Antibody Fv mutations against a DPANN plasmid stabilization protein

The target was a plasmid stabilization protein from the DPANN group, possibly one domain of it: MQLLKSIQQKVELIKLNPMFGDNIPKKLIPANLQVSNLFRVEISGRWRMLYTLDGNKIEIVAFVLYVIDHPNYDKLFGYKRR

The starting Fv, with VH and VL each numbered sequentially: VH: EVQLVESGGGLVQPGGSLRLSCAASGFDVDDYGIHWVRQAPGKGLEWVGWIKTNVSLTNYADSVKGRFTISADTSKNTAYLQMNSLRAEDTAVYYCARETKLKTKNGETRKAIKYWGQGTLVTVSS VL: DIQMTQSPSSLSASVGDRVTITCRASQDILDFLAWYQQKPGKAPKLLIYSADDLLSGVPSRFSGSGSGTDFTLTISSLQPEDFATYYCQQDVTSSQTFGQGTKVEIK

Predicted structure:
Amino acid sequence: MQLLKSIQQKVELIKLNPMFGDNIPKKLIPANLQVSNLFRVEISGRWRMLYTLDGNKIEIVAFVLYVIDHPNYDKLFGYKRR
Amino acid sequence: EVQLVESGGGLVQPGGSLRLSCAASGFDVDDYGIHWVRQAPGKGLEWVGWIKTNVSLTNYADSVKGRFTISADTSKNTAYLQMNSLRAEDTAVYYCARETKLKTKNGETRKAIKYWGQGTLVTVSS
Amino acid sequence: DIQMTQSPSSLSASVGDRVTITCRASQDILDFLAWYQQKPGKAPKLLIYSADDLLSGVPSRFSGSGSGTDFTLTISSLQPEDFATYYCQQDVTSSQTFGQGTKVEIK
Repeated sequence: MQLLKSIQQKVELIKLNPMFGDNIPKKLIPANLQVSNLFRVEISGRWRMLYTLDGNKIEIVAFVLYVIDHPNYDKLFGYKRR
Repeated sequence: EVQLVESGGGLVQPGGSLRLSCAASGFDVDDYGIHWVRQAPGKGLEWVGWIKTNVSLTNYADSVKGRFTISADTSKNTAYLQMNSLRAEDTAVYYCARETKLKTKNGETRKAIKYWGQGTLVTVSS
Repeated sequence: DIQMTQSPSSLSASVGDRVTITCRASQDILDFLAWYQQKPGKAPKLLIYSADDLLSGVPSRFSGSGSGTDFTLTISSLQPEDFATYYCQQDVTSSQTFGQGTKVEIK
């Protein structure tokens, strides 16, 4: 599957370089995720993979759909009730 | 405005120690990777290491592993390079630098080192 | 460690010349390559990232190409301000590596 292949490719890049993913500023990390760090990488389509690093371990937290023109798409949009 | 200012360079004897500071302004040092890059007089650039403070990760070039330590103090918005067991070949201008997020033509997000300090000179000589 | 080898080590050129600098990686680095310009006494300046993406504000006479192990920086028409040393750099791995540099001098 194209999505699974993209996930696998991005995981390999993160293993090679922990600095690869986009760092979510600590102030913007949703508290209910209960993580001390959060990263985002683009995968196929408009999907983003959110993950946290525990030493060298990659822990996938969520998959979110990129919402065009949403000013704070960097956050998990499921936490903003409209 | 993003700025980085190195300080703490000087003359030190072989086997000595020195701590360099990288004072950051215009961004939170906790949110970005900070790199140290050095340049021996008349020579090319050599990557020394990086720190990502919010994940407590560091990495170092083989030439400095075990002798150099990169750290940060988020309350002072400052990164540090602690250099121990200094050798003549460590003589260089030391830069601190910050990564930034950039978009490719294909819409991919990548990072590159864009913001550099002015450098501070370390001379290791008897 | 991934070794980055630049060629040539130095060159002399005249204003208006087309200048080509190459960078070879010891293993596949995909497109994770940046090019920097450095003038004496100054910090390096980023020109190109991801092999062929020009940083905003860098003149369009600069271009990059390549992927895998072989990369090229081209200056289509050399200007007086372009006499400097140029470095390639890989960041596909956590341990980052610069090429040894290419000095471009006035003929």

Every structure and binding effect described here was computed rather than measured.

1. VH N54Q with VH L57V left predicted binding about the same as the starting design, which remained the template. In CDR-H2, Q54 kept the hydrogen bond to target N23 and also reached the backbone of target I24 and the side of N37. V57 traded target P18 for M19. Elsewhere, VL S94 lost its backbone hydrogen bond to target L16, so gains and losses may have cancelled.

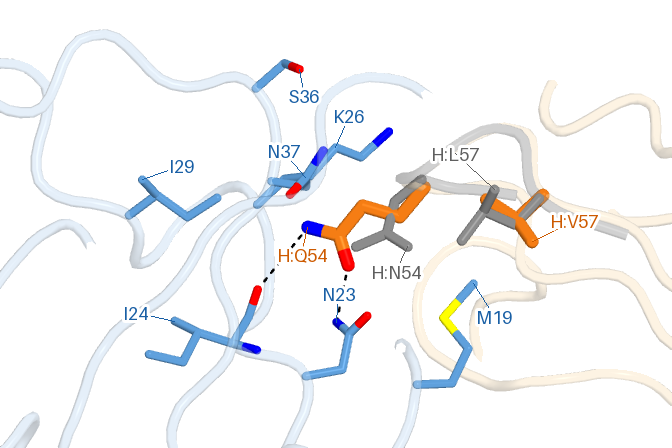
VH N54Q and L57V near target M19, N23, I24 and N37, with old side chains gray, new ones orange and target residues blue. Throughout, dashed lines are the polar contacts of just the one model drawn; only those that persist from model to model count as bonds in the text.

2. The variant with VH N54K, VH R110Y and VL S94Y was far less likely to bind, by the model, and was dropped. Previously VH N54 had hydrogen bonded to target N23, VH R110 in CDR-H3 had grazed target F20, and VL S94 in CDR-L3 had paired backbones with target L16. The new complex could not be placed reliably. Tyrosine might crowd that backbone pairing, but no mutation could be singled out.

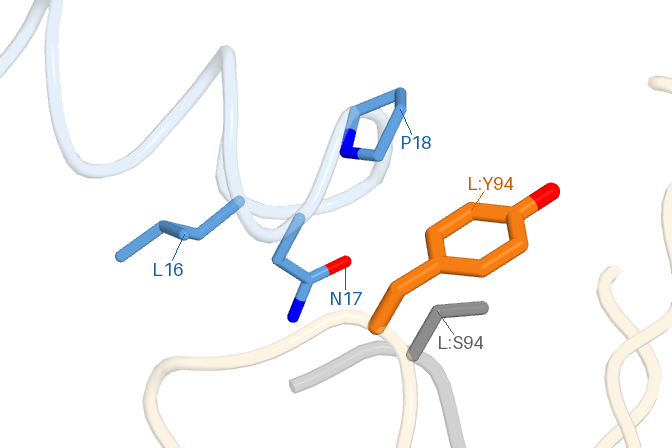
VL S94Y beside target L16, N17 and P18.

3. VH D30W plus VH T109K was predicted to bind more weakly and was not kept. In CDR-H1, tryptophan replaced a salt bridge to target K26 with simple packing. In CDR-H3, K109 gave up threonine's hydrogen bonds to target E42 and formed a salt bridge with target D22, close to the like charge of R40. The links from VH K103 to target E42 and VH N54 to target N23 also disappeared. These polar losses probably outweighed the contacts gained.

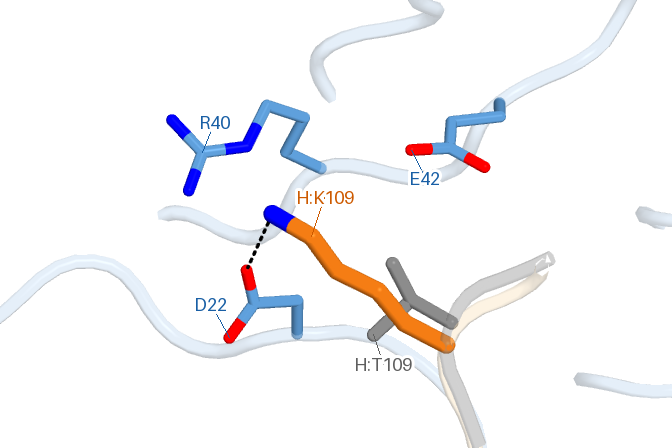
VH T109K with target D22, R40 and E42.

4. Combining VL V92I, T93L and Q96N in CDR-L3 made little difference to predicted binding, and the template stayed. The old residues had only skimmed target L13, L16 and N17. I92 and L93 both settled against target L16, while N96 remained at the edge of N17. Hydrophobic side chains suit an exposed helical leucine, but the extra packing brought no net benefit in this combination.

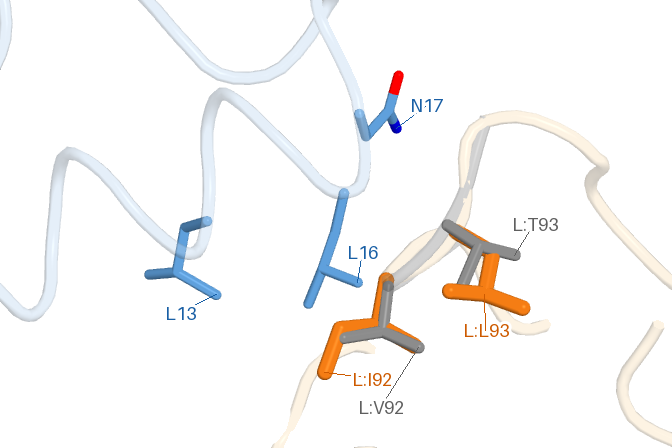
VL V92I and T93L near target L13, L16 and N17.

5. With VH E99S, VL T93N and VL S94D, the Fv was less likely to bind, by the model, so none was retained. VH 99 in CDR-H3 lost its faint contact with target M19. However, VL N93 gained a backbone hydrogen bond to target N17, and VL D94 preserved the one to L16. The contacts did not explain the decline, though partly burying an aspartate without a partner could be costly.

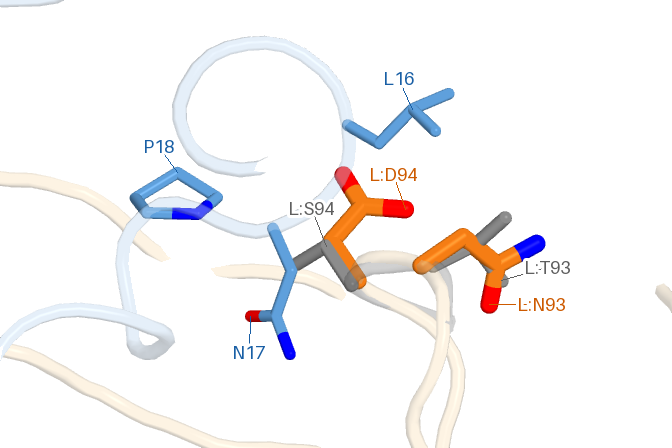
VL S94D and T93N alongside target L16, N17 and P18.

6. VH D31Y and VH I51H together were predicted to bind about as well as the template, which was kept. Y31 in CDR-H1 still lay against target P25 but lacked the aspartate's backbone hydrogen bond to target N23. H51 in CDR-H2 lost a marginal contact with target M19. Neither lost interaction appeared essential.

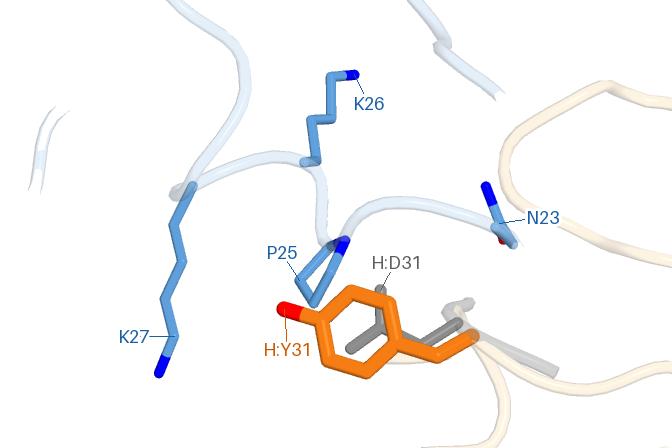
VH D31Y near target N23, P25 and K26.

7. Pairing VH V55L with VL L30F gave a variant predicted to bind more weakly, and it was discarded. VH L55 in CDR-H2 kept valine's contacts with target N37 and F39 and added M19. VL F30 in CDR-L1 pressed against target L13, which leucine had only brushed. More hydrophobic contact usually helps, so the contacts gave no clear reason. One of the larger side chains may have fitted awkwardly.

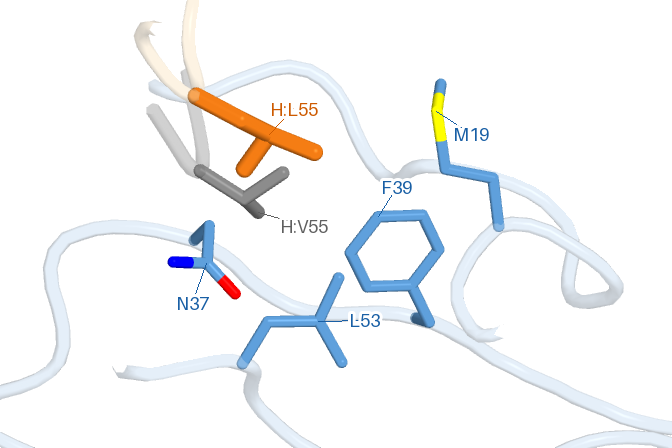
VH V55L among target M19, N37, F39 and L53.

8. VH D31R with VH G107K produced no real change in predicted binding and was not adopted. Like tyrosine before it, R31 stayed against target P25 without the bond to N23. K107 in CDR-H3 remained peripheral to target E42, forming no salt bridge despite the opposite charges. VH N54 gained a hydrogen bond to the target I24 backbone, while VL S94 lost its bond to target L16.

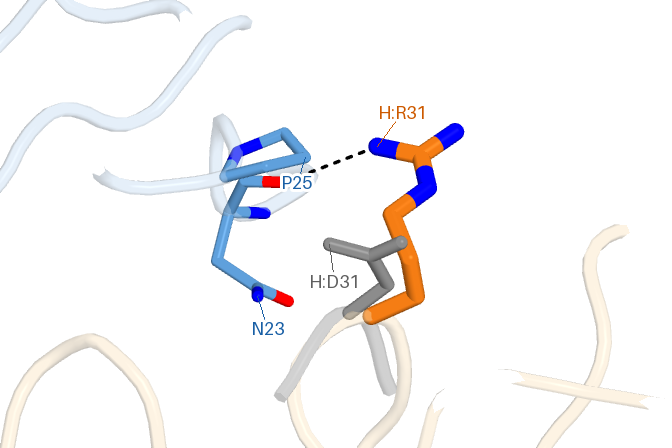
VH D31R near target N23 and P25, with the old binder laid onto the new pose.

9. The variant carrying VH V55I and VL S94A was predicted to bind more tightly and became the template. VH I55 retained target N37 and F39 and extended to L53. Unlike leucine, isoleucine keeps valine's beta branch, which may suit this largely hydrophobic patch. VL A94 preserved the backbone bond to target L16, which needs no serine hydroxyl. New hydrogen bonds also joined VH D31, K52 and N54 to target K26, N23 and N37, respectively. Either mutation could have supplied the gain.

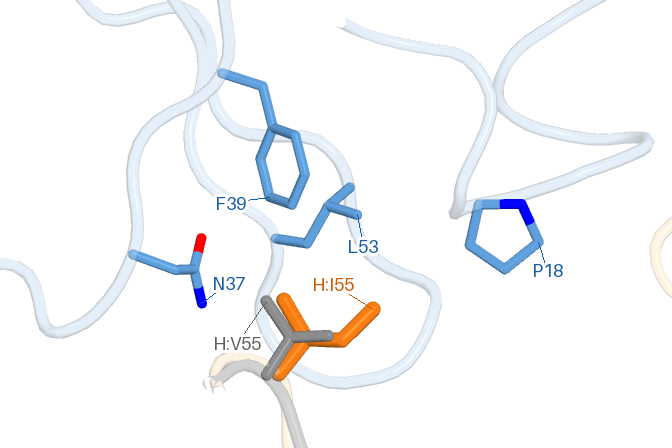
VH V55I with target P18, N37, F39 and L53.

10. Adding VH G33L, VH L57R and VL V92I made the Fv more likely to bind, by the model, and all three went into the template. VH L33 in CDR-H1 rested on target M19, which glycine had hardly reached, and VH I55 joined it there. VH R57 left target P18 to lie along L53 and hydrogen bond to the G55 backbone, a good use of arginine's aliphatic stem and polar tip. VL I92 covered target L13 and L16, and VL A94 met N17. VH D31 lost its contacts. Since V92I had been part of a neutral variant, the VH mutations may have mattered more, though neither was tested alone.

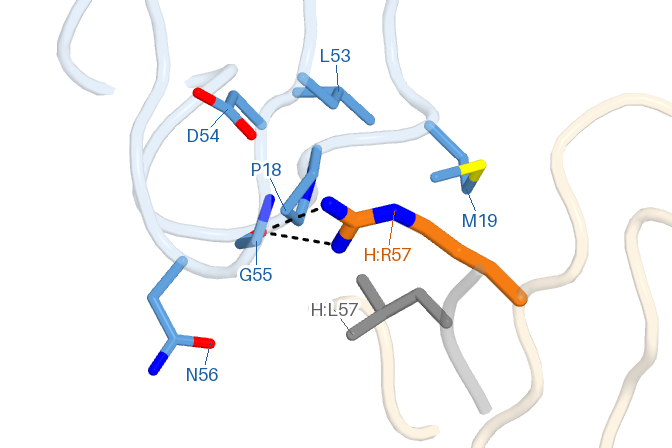
VH L57R near target P18, M19, L53 and G55.

11. Predicted binding held steady with VH T53S and VH T109S, so the template was unchanged. Position 53 in CDR-H2 had no lasting target contact with either residue. S109 reproduced threonine's backbone and side-chain hydrogen bonds to target E42. Alongside the earlier lysine variant, this suggested that the hydroxyl was useful and the methyl dispensable.

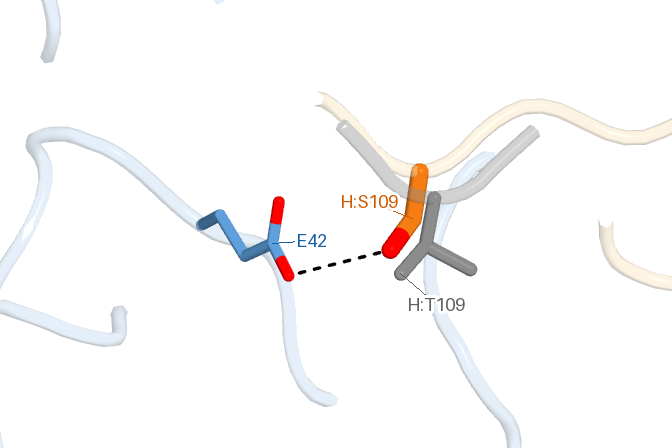
VH T109S beside target E42.

12. VH K52V, R57M and G107Y together were predicted to bind more weakly and were set aside. V52 in CDR-H2 still touched target M19 but lost lysine's packing and hydrogen bond with N23. M57 spread across target L53, D54 and I60 without bonding to G55, and Y107 stayed at the fringe of target E42. VH N54 also let go of target N23, and VH I55 of M19. The added nonpolar contact apparently could not replace these interactions.

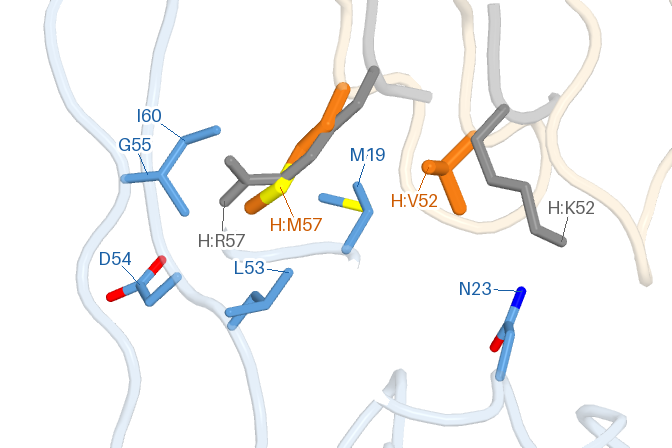
VH R57M and K52V with target M19, N23, L53, D54, G55 and I60.

13. VL I92L with VL A94T was less likely to bind, by the model, and the template stood. L92 held target L16 but no longer L13. T94 stayed against target N17 but lost the backbone bond to L16, perhaps because a branched side chain hindered close approach. A salt bridge gained between VH E108 and target K10 did not make up the difference.

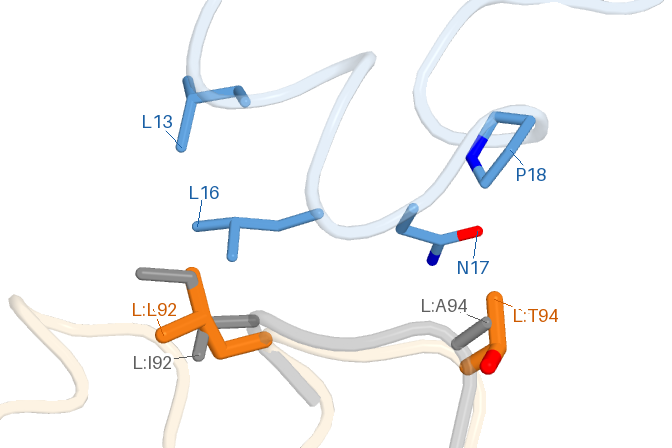
VL A94T and I92L near target L13, L16, N17 and P18.

14. With VH R57G, VH G107Y and VL F32I, the variant was predicted to bind far more weakly and was abandoned. Glycine removed VH 57's hold on target L53 and G55. In CDR-L1, VL I32 scarcely reached target L13 and F20, where the phenylalanine ring had nestled. VH Y107 again only grazed target E42, and VH I55 shifted from target F39 to L53. Weakening anchors on both chains at once was the likely cause.

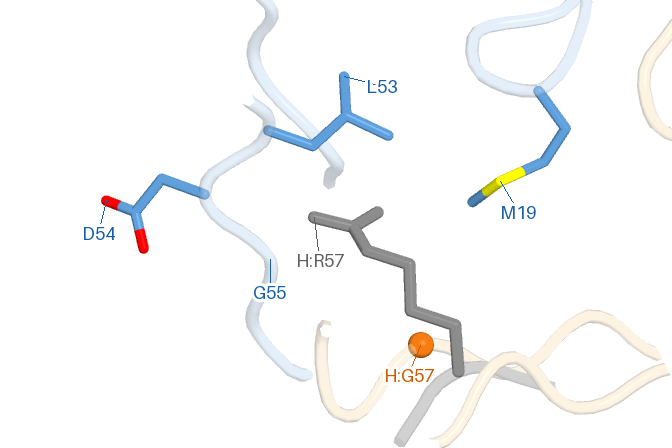
VH R57G near target M19, L53, D54 and G55.

15. VH K103I, VH G107Y and VL T93H left the Fv about as likely to bind, by the model, and were not carried forward. VH I103 in CDR-H3 lost the salt bridge to target E42, VH Y107 remained marginal, and VL H93 gained contact with target L16. The salt bridge was therefore either minor or compensated. G107Y was tolerated here, which pointed toward its companion mutations in the earlier declines.

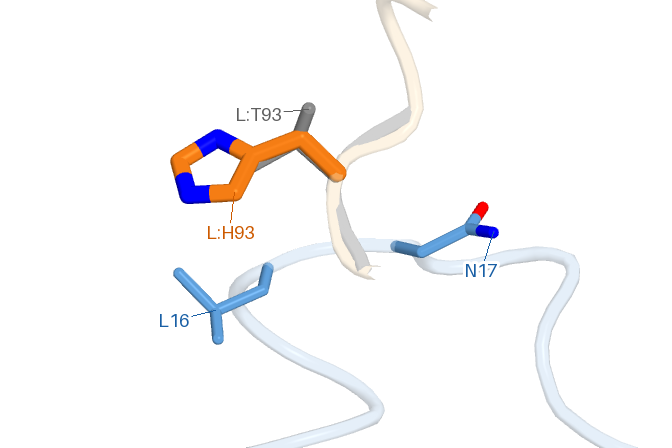
VL T93H beside target L16 and N17.

The best design was variant 10, carrying VH G33L, V55I and L57R with VL V92I and S94A. It was predicted to bind far more tightly than the start, although its modelled interface was only moderately confident.

Its sequence was: VH: EVQLVESGGGLVQPGGSLRLSCAASGFDVDDYLIHWVRQAPGKGLEWVGWIKTNISRTNYADSVKGRFTISADTSKNTAYLQMNSLRAEDTAVYYCARETKLKTKNGETRKAIKYWGQGTLVTVSS VL: DIQMTQSPSSLSASVGDRVTITCRASQDILDFLAWYQQKPGKAPKLLIYSADDLLSGVPSRFSGSGSGTDFTLTISSLQPEDFATYYCQQDITASQTFGQGTKVEIK

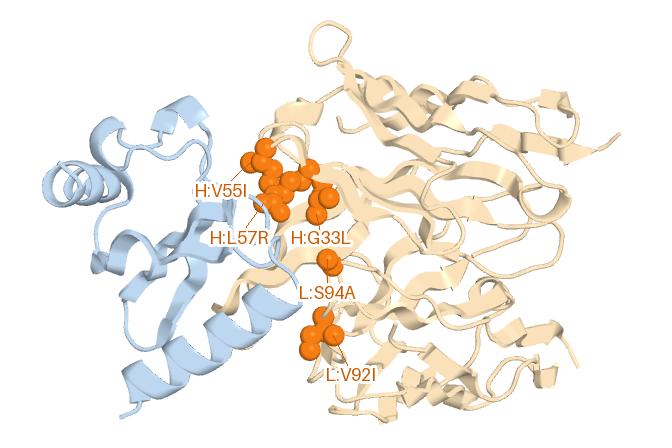
The final complex, with the target pale blue, the binder pale orange and side chains that differ from the start as orange spheres.

The predictions favored hydrophobic cover around target M19, supplied by VH L33, W50, I55 and the stem of K52, with I55 also reaching target N37 and F39. They favored a long side chain with a hydrogen-bonding tip at VH 57, for target L53 and G55. On VL, the preferred set was aromatic F32 against target L13 and F20, I92 against target L13 and L16, and a small residue at 94 beside the target L16 backbone.

The favored polar contacts ran from VH K52 and N54 to target N23, and from a threonine or serine at VH 109 to target E42. VH K101, paired with target D22, and VH K111, bonded to the target M19 and G21 backbone, were never varied. VH 31, 53 and 107 looked tolerant.

The predictions argued against stripping down VH 52, VH 57 or VL 32, putting lysine at VH 109, using leucine at VH 55 or VL 92, and placing anything larger than serine at VL 94. Because every variant combined mutations, these preferences remain inferences. Extra contact alone was a poor guide to predicted binding.